Scientist: How does a nanobody cover a surface where greasy side chains lie among charges and backbone groups that need polar partners? Our target is a cystatin domain-containing protein from Cucumis.

Its sequence is: MSSHVTLGAYGPCENSDGEHAKEVAQWAVTEYNIKHRHERPYLYLLSVLKCESQVVAGTNWRLGLKCKDENNIEVNCEAVVWEKRWENFRELTSFIVFYPSSG

The starting nanobody is: EVQLVESGGGLVQPGGSLTLSCAASGFTISDYPMAWYRQAPGKKRELVAGILSSGFTSYMDSVKGRFTISRDNAKNSVYLQMNSLRAEDTAVYYCATKTKPDIVTLRGDFDLWGQGTLVTVSS

The two are predicted to dock like this:
Amino acid sequence: MSSHVTLGAYGPCENSDGEHAKEVAQWAVTEYNIKHRHERPYLYLLSVLKCESQVVAGTNWRLGLKCKDENNIEVNCEAVVWEKRWENFRELTSFIVFYPSSG
Amino acid sequence: EVQLVESGGGLVQPGGSLTLSCAASGFTISDYPMAWYRQAPGKKRELVAGILSSGFTSYMDSVKGRFTISRDNAKNSVYLQMNSLRAEDTAVYYCATKTKPDIVTLRGDFDLWGQGTLVTVSS
Repeated sequence: MSSHVTLGAYGPCENSDGEHAKEVAQWAVTEYNIKHRHERPYLYLLSVLKCESQVVAGTNWRLGLKCKDENNIEVNCEAVVWEKRWENFRELTSFIVFYPSSG
Repeated sequence: EVQLVESGGGLVQPGGSLTLSCAASGFTISDYPMAWYRQAPGKKRELVAGILSSGFTSYMDSVKGRFTISRDNAKNSVYLQMNSLRAEDTAVYYCATKTKPDIVTLRGDFDLWGQGTLVTVSS
């Protein structure tokens, strides 16, 4: 259960959000690498495969990402970013990297 | 009460199929990653398959092409279709999720687990 999100369901992003969603996705991957700078491997964004958003005080973006790591292993990730554009504010609230056999 | 309950385990011959089910109650699975783990006697628990809120899936190498994870958000359930079963697939299978948001998520521990369902693959 999300600890902070109960206002509405996520829905698909608007078509006009495409370029901004890519920017948010890149920011999310970079922020993940910064927060994990002492753990390897780092991730690199390949593409945004799914975009969902939720209206809150601002926007919660839920992004399905294809990434690769430093060893060129492709992985799927999910990032949730809370953005208040009027404040130039972003917070990476969740980032999930799903490696097979990691457990 | 928040819980996961697995079902569908049993005895099956090599090459057979089973479908495992995991019913969630007390929370809605649509916003959570869901996974199946298994543990054979004397072995470490290992991730078998996972599915993200976005619908993306991942599988351990030894089950790719044989197992399929899926979710049905309307039934609040996750499934593992197991085909072409082998003796090595014998284990207790657990459904799991991570319910706490995490700014930094790795191959970290899942925090909610079912009690497990036994799959035995034997002649």

Colleague: It has to replace the water it displaces with suitable contacts. All structures and changes in binding here are predictions, not measurements. Numbering runs sequentially along each chain, and every swap is in the binder.

Scientist: What does Phe56→Thr + Ser58→Trp + Thr105→Asn do?

Colleague: Predicted affinity decreases. Originally, CDR2's Phe56 rests on target Leu49 and Gly64, Ser58 meets target Phe98, and CDR3's Thr105 pairs backbones with target Phe95. The variant cannot be placed reliably, and no single swap can be blamed.

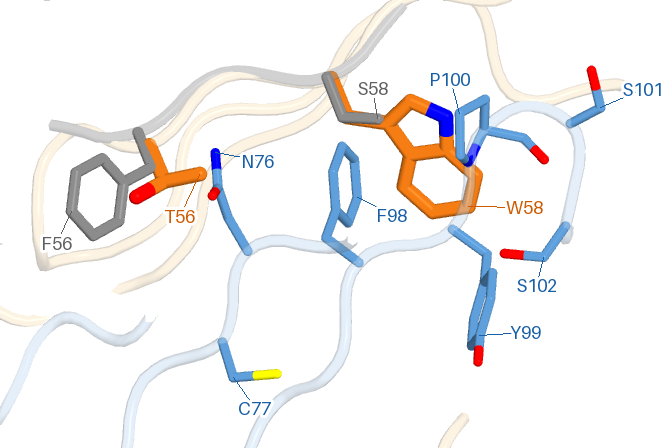
Phe56→Thr + Ser58→Trp overlaid on the earlier pose near target Asn76 and Phe98, with old side chains gray, new ones orange and target residues blue. These views use one predicted model apiece and draw its polar contacts as dashes; the text follows the consensus of the predictions, so the two can differ.

Scientist: And Leu106→Gln, in CDR3?

Colleague: It is predicted to be neutral. Leucine only grazes target Tyr32 and Val97, and glutamine grazes that valine, so there is probably little to lose. Leucine stays.

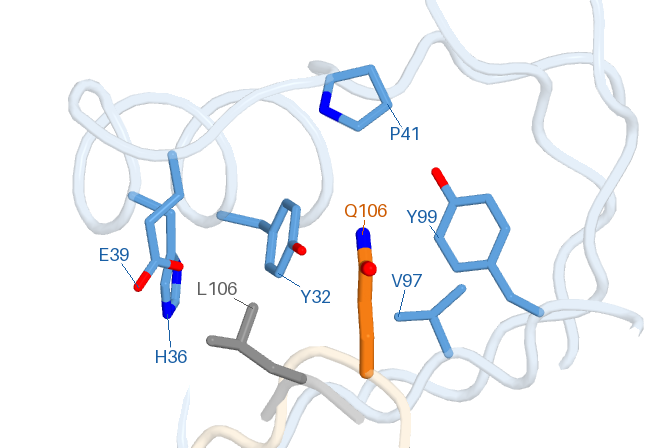
Leu106→Gln near target Tyr32 and Val97.

Scientist: How about Phe56→Tyr + Ser58→Arg + Phe110→Tyr?

Colleague: It ranks lower. Two CDR2 packing residues become more polar, while Phe110 in CDR3 has no steady contact to begin with. Without a dependable structure, the cause stays open.

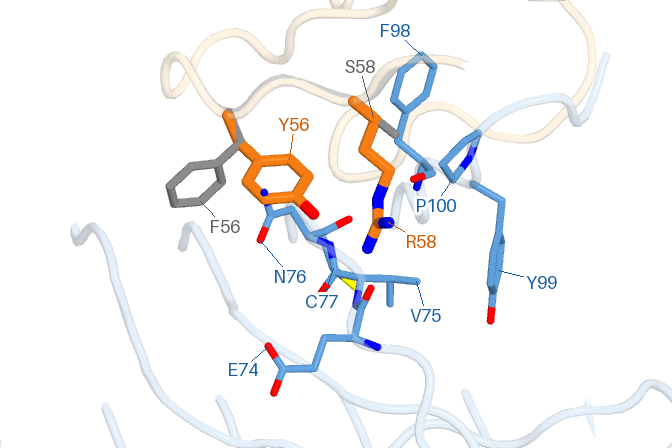
Phe56→Tyr + Ser58→Arg overlaid on the earlier pose near target Asn76 and Phe98.

Scientist: What about Asp31→Tyr, in CDR1?

Colleague: That is less likely to bind, by the model. Asp31 forms a salt bridge with target Arg62. Tyrosine's placement is uncertain, but it lacks the negative charge, which plausibly explains the loss.

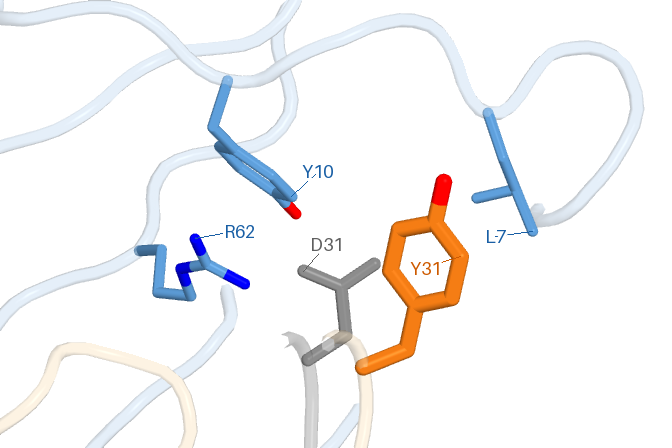
Asp31→Tyr near target Tyr10 and Arg62.

Scientist: And Ile51→Leu + Ser53→Tyr + Tyr59→Thr, all in CDR2?

Colleague: Predicted affinity is lower. Ser53 lies against target Arg62 and hydrogen-bonds to target Glu78, whereas the other two hardly engage. Disturbing that polar fit is a possible cause, though the new contacts are unresolved.

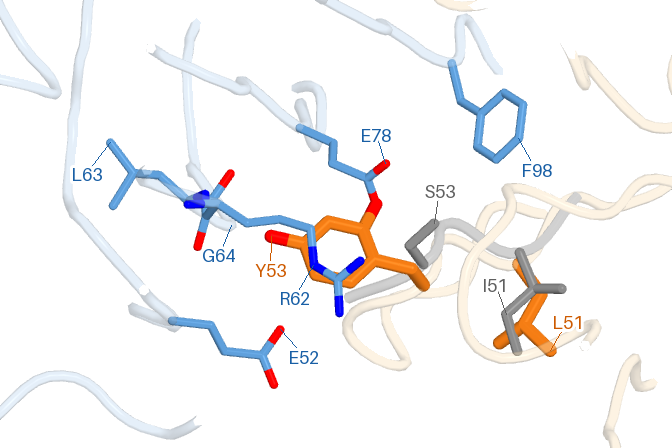
Ser53→Tyr + Ile51→Leu near target Arg62, Glu78 and Phe98.

Scientist: How does Tyr32→Arg + Asp102→Leu + Val104→Tyr fare?

Colleague: It ranks about level, so the starting design stays. Binder position 32 remains out of steady contact. In CDR3, Leu102 trades a backbone bond to target Phe95 for packing against target Ser94 and Ile96, while Tyr104 reaches target Lys35 as well as His36. Gains and losses may cancel.

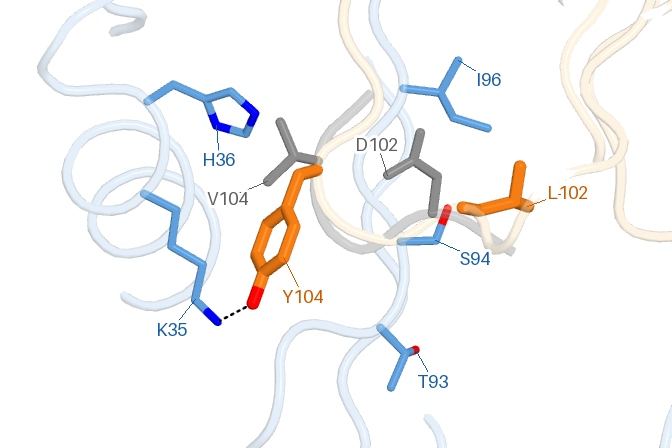
Val104→Tyr + Asp102→Leu near target Lys35, His36 and Ile96.

Scientist: What happens with Gly50→Trp + Ser53→Lys + Thr99→Phe?

Colleague: The set is predicted to be deleterious, with no trustworthy pose. Gly50 in CDR2 just brushes target Phe98, Ser53 bonds to target Glu78, and Thr99 in CDR3 has no stable partner. Crowding or lost hydrogen bonding could be responsible.

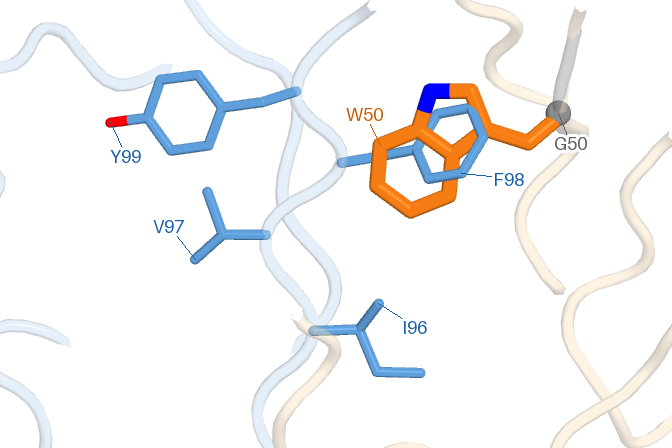
Gly50→Trp overlaid on the earlier pose near target Ile96 and Phe98.

Scientist: And Asp31→Glu + Ile51→Tyr + Ser58→Trp?

Colleague: It ranks lower. Glutamate keeps the charge facing target Arg62 but lengthens the side chain, and the other swaps add large rings near target Phe98. The complex is too uncertain to separate these effects.

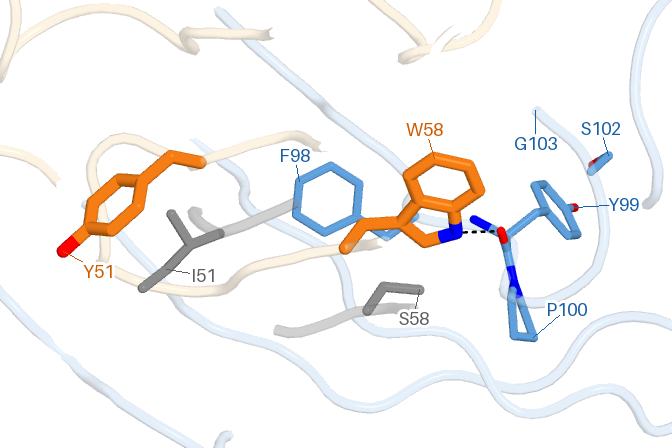
Ser58→Trp + Ile51→Tyr near target Phe98 and Pro100.

Scientist: What does Gly50→Leu do alone?

Colleague: Predicted affinity decreases. No clear pose emerges, but I infer that there is little room for a bulky side chain beside target Phe98, or that the binder needs glycine's backbone freedom here.

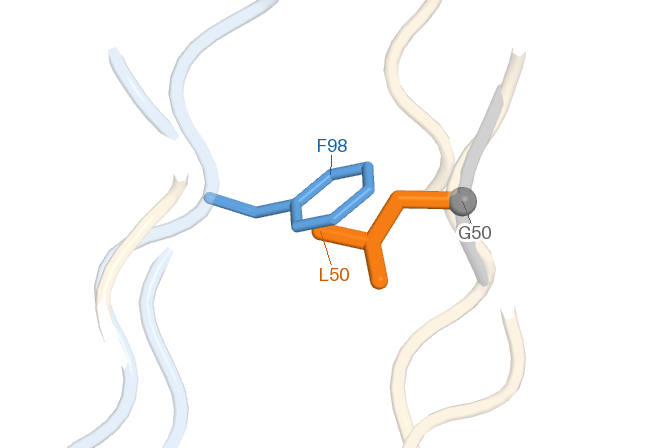
Gly50→Leu overlaid on the earlier pose beside target Phe98.

Scientist: And Phe56→Ile?

Colleague: Predicted affinity increases, making this the best design so far. Isoleucine keeps the contact with target Leu49 and meets target Asn76 in place of Gly64. Binder Thr57 gains a backbone hydrogen bond to that asparagine, and binder Leu52 and Phe110 reach target Phe98, although that packing also appears in neutral trials. A smaller hydrophobe may let CDR2 settle closer.

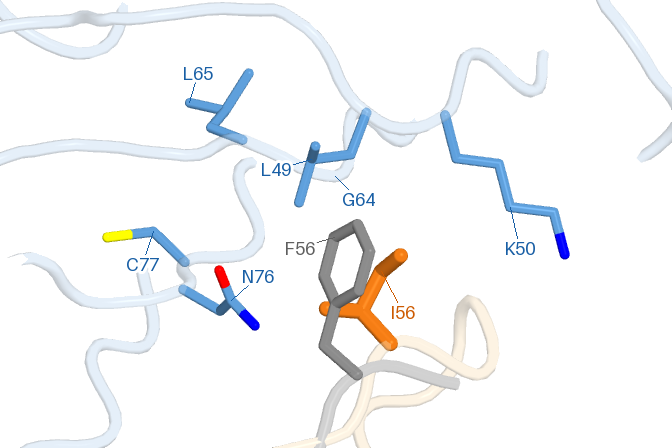
Phe56→Ile near target Leu49, Gly64 and Asn76.

Scientist: Building on Ile56, what about Ser53→Trp + Asp102→Gln + Leu106→Asn?

Colleague: It is predicted to be neutral and is not kept. Trp53 spreads over target Lys50, Glu52, Arg62, Leu63 and Glu78, Gln102 pairs backbones with target Thr93, and Asn106 meets target Phe98. However, binder Ser54 loses its hydrogen bonds to target Lys50 and Glu78. Bulk can apparently fit at 53, but its packing may only repay the lost bonds.

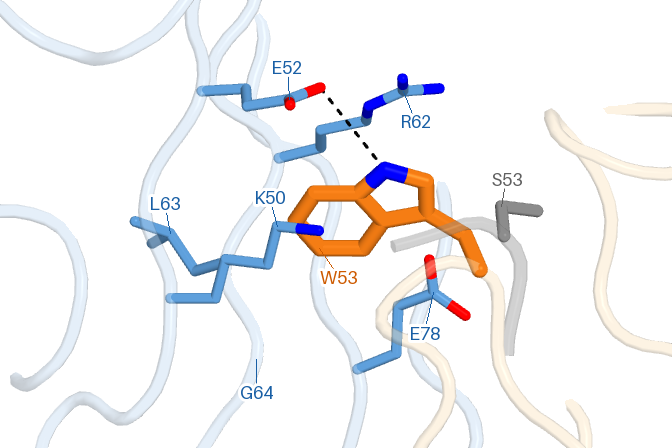
Ser53→Trp near target Lys50, Arg62 and Glu78.

Scientist: And Val104→Arg?

Colleague: Predicted affinity is about unchanged, so valine stays. Packing against target His36, on the helix, gives way to a backbone hydrogen bond with the same residue, seemingly an even exchange.

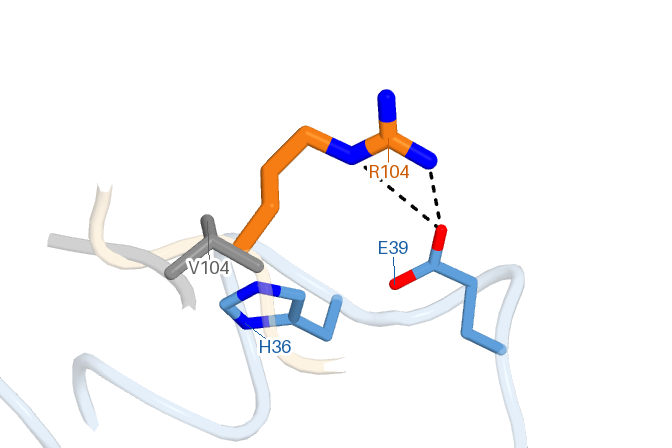
Val104→Arg near target His36 and Glu39.

Scientist: What comes of Pro33→Tyr + Ser54→Lys + Val104→Gln?

Colleague: It ranks far lower. Beforehand, CDR1's Pro33 sits on target Ile96, Ser54 bonds to target Lys50 and Glu78, and Val104 touches target His36. Lysine might be repelled by target Lys50 and Arg62, but with three swaps and no reliable structure, that is conjecture.

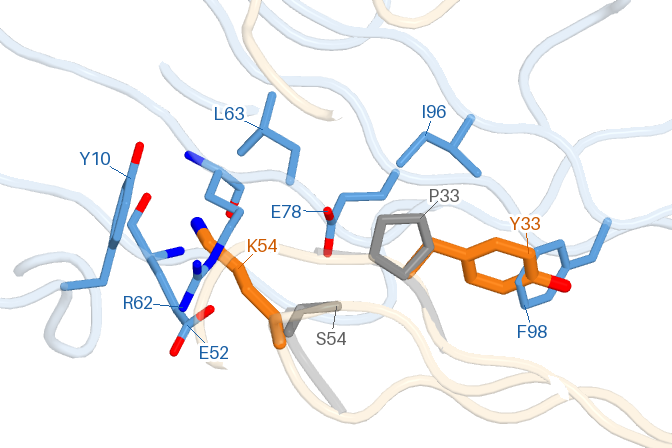
Ser54→Lys + Pro33→Tyr overlaid on the earlier pose near target Arg62, Glu78 and Ile96.

Scientist: And Asp31→Tyr + Gly50→Phe + Ser54→Gln?

Colleague: By the model, it is far less likely to bind. It removes the charge paired with target Arg62, adds bulk beside target Phe98, and replaces the hydroxyl facing target Glu78. The first two echo unfavorable single swaps, though this variant's contacts cannot be established.

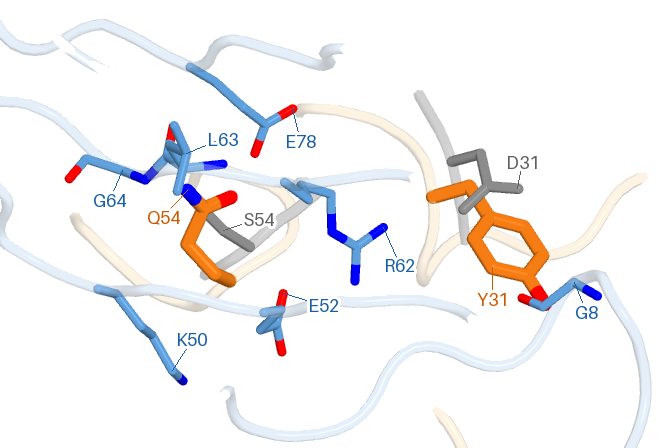
Ser54→Gln + Asp31→Tyr near target Lys50, Arg62 and Glu78.

Scientist: How about Leu52→Lys, in CDR2?

Colleague: Predicted affinity is much lower. Leucine nestles among target Cys77, Glu78, Ile96 and Phe98. Lysine yields no convincing pose; burying its charge in this largely nonpolar patch probably costs more than the nearby glutamate could repay.

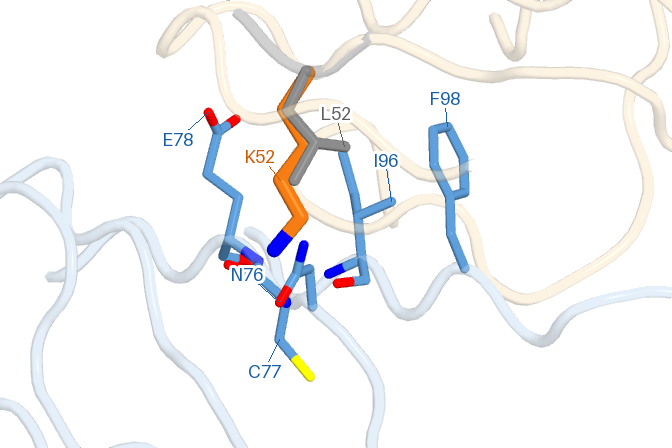
Leu52→Lys overlaid on the earlier pose near target Glu78, Ile96 and Phe98.

Scientist: And Ser54→Thr?

Colleague: It is predicted to be beneficial and is carried forward. Threonine retains hydrogen bonding to target Glu78 and packs against target Lys50, Arg62 and Glu78, though the backbone bond to that lysine goes. Its extra methyl group may fill space while preserving the hydroxyl. Farther away, binder Val104 leaves target His36 and pairs backbones with target Phe95, as binder Leu106 does with target Val97, which may also contribute.

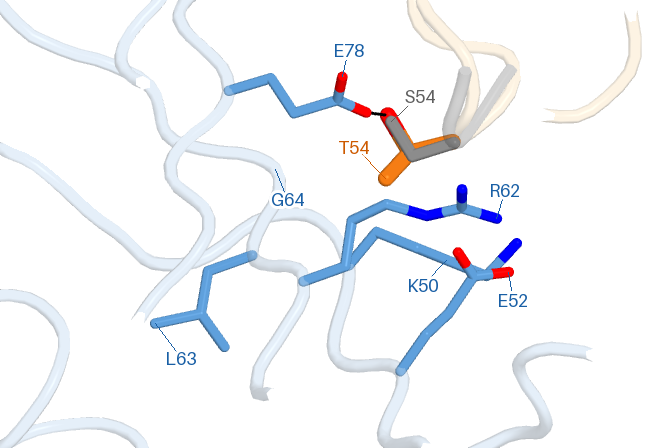
Ser54→Thr near target Lys50, Arg62 and Glu78.

Scientist: What does Ile103→Val do in CDR3?

Colleague: It ranks about the same, and isoleucine stays. Valine keeps target His36 and Leu92 but loses target Tyr32 and Lys35, suggesting that the extra reach along the helix matters little.

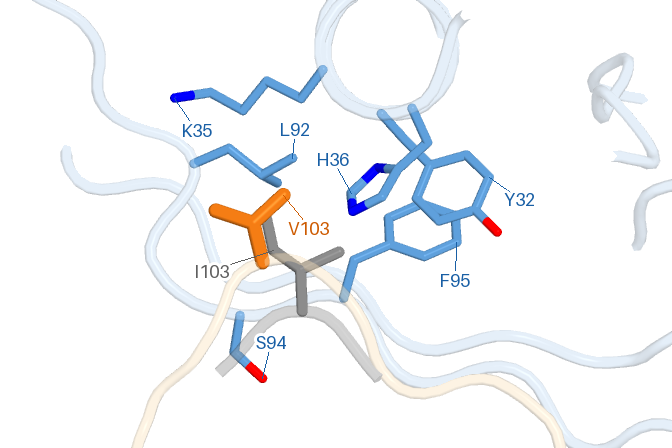
Ile103→Val near target Tyr32, Lys35, His36 and Leu92.

Scientist: And Ile56→Leu + Ser58→Thr + Thr105→Val?

Colleague: Predicted affinity is higher, and all three join the best design so far. Leu56 retains target Leu49, Gly64 and Asn76, and Thr58 retains target Phe98. Val105 reaches target Tyr99 as well as Val97, while binder Thr54 gains target Gly64. These modest changes may improve the nonpolar fit, but none can be credited alone.

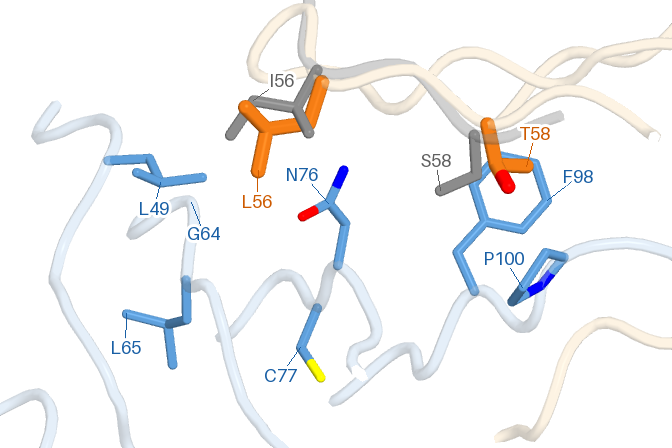
Ile56→Leu + Ser58→Thr near target Leu49, Asn76 and Phe98.

Scientist: What about Pro101→Ile + Asp102→Gly + Asp109→Glu, in CDR3?

Colleague: It ranks higher and is kept. Ile101 only skims target Ile96, where proline packs. Gly102 keeps the backbone pairing with target Phe95 but drops a bond to target Ser94, and position 109 has no steady contact either way. Binder Leu52 loses target Ile96, while binder Leu106 gains a backbone bond with target Tyr99. The local contacts don't explain the gain; perhaps a freer loop follows the target strand better.

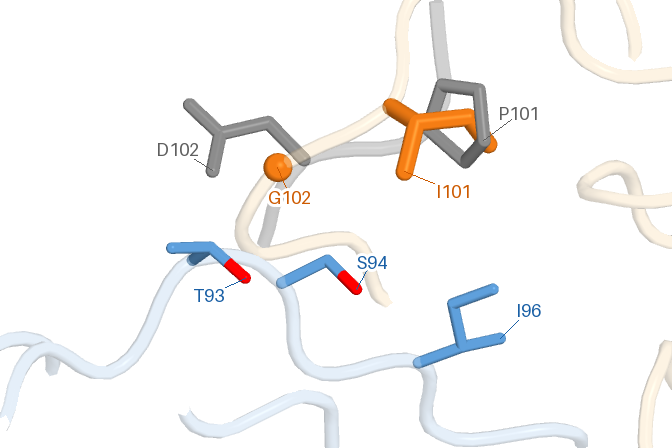
Asp102→Gly + Pro101→Ile near target Thr93, Ser94 and Ile96.

Scientist: Where does that leave the design?

Colleague: That variant is the best overall, ranking far above the start with a confidently predicted interface. It carries Ser54→Thr + Phe56→Leu + Ser58→Thr + Pro101→Ile + Asp102→Gly + Thr105→Val.

Its sequence is: EVQLVESGGGLVQPGGSLTLSCAASGFTISDYPMAWYRQAPGKKRELVAGILSTGLTTYMDSVKGRFTISRDNAKNSVYLQMNSLRAEDTAVYYCATKTKIGIVVLRGEFDLWGQGTLVTVSS

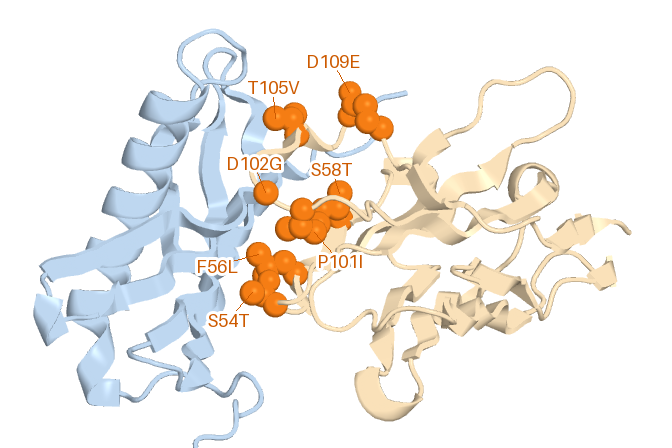
The final complex, with the target pale blue, the binder pale orange and side chains that differ from the start as orange spheres.

Scientist: So what does this target want from a binder?

Colleague: The predictions favor a CDR3 whose backbone, at Gly102, Val104 and Leu106, pairs with target Phe95, Val97 and Tyr99, with binder Val105 packing alongside. Several side chains in that loop tolerate change.

CDR1 and CDR2 look more selective. The favored binder has Asp31 opposite target Arg62, hydrophobic Leu52 against target Phe98, a small hydroxyl-bearing Thr54 at target Glu78, and an aliphatic residue at 56 between target Leu49 and Asn76.

The predictions argue against losing the binder's acid at 31, adding bulk at 50 or putting a positive charge at 52. Long or bulky residues at 54 and 58 also look unfavorable, though that evidence comes only from combined swaps.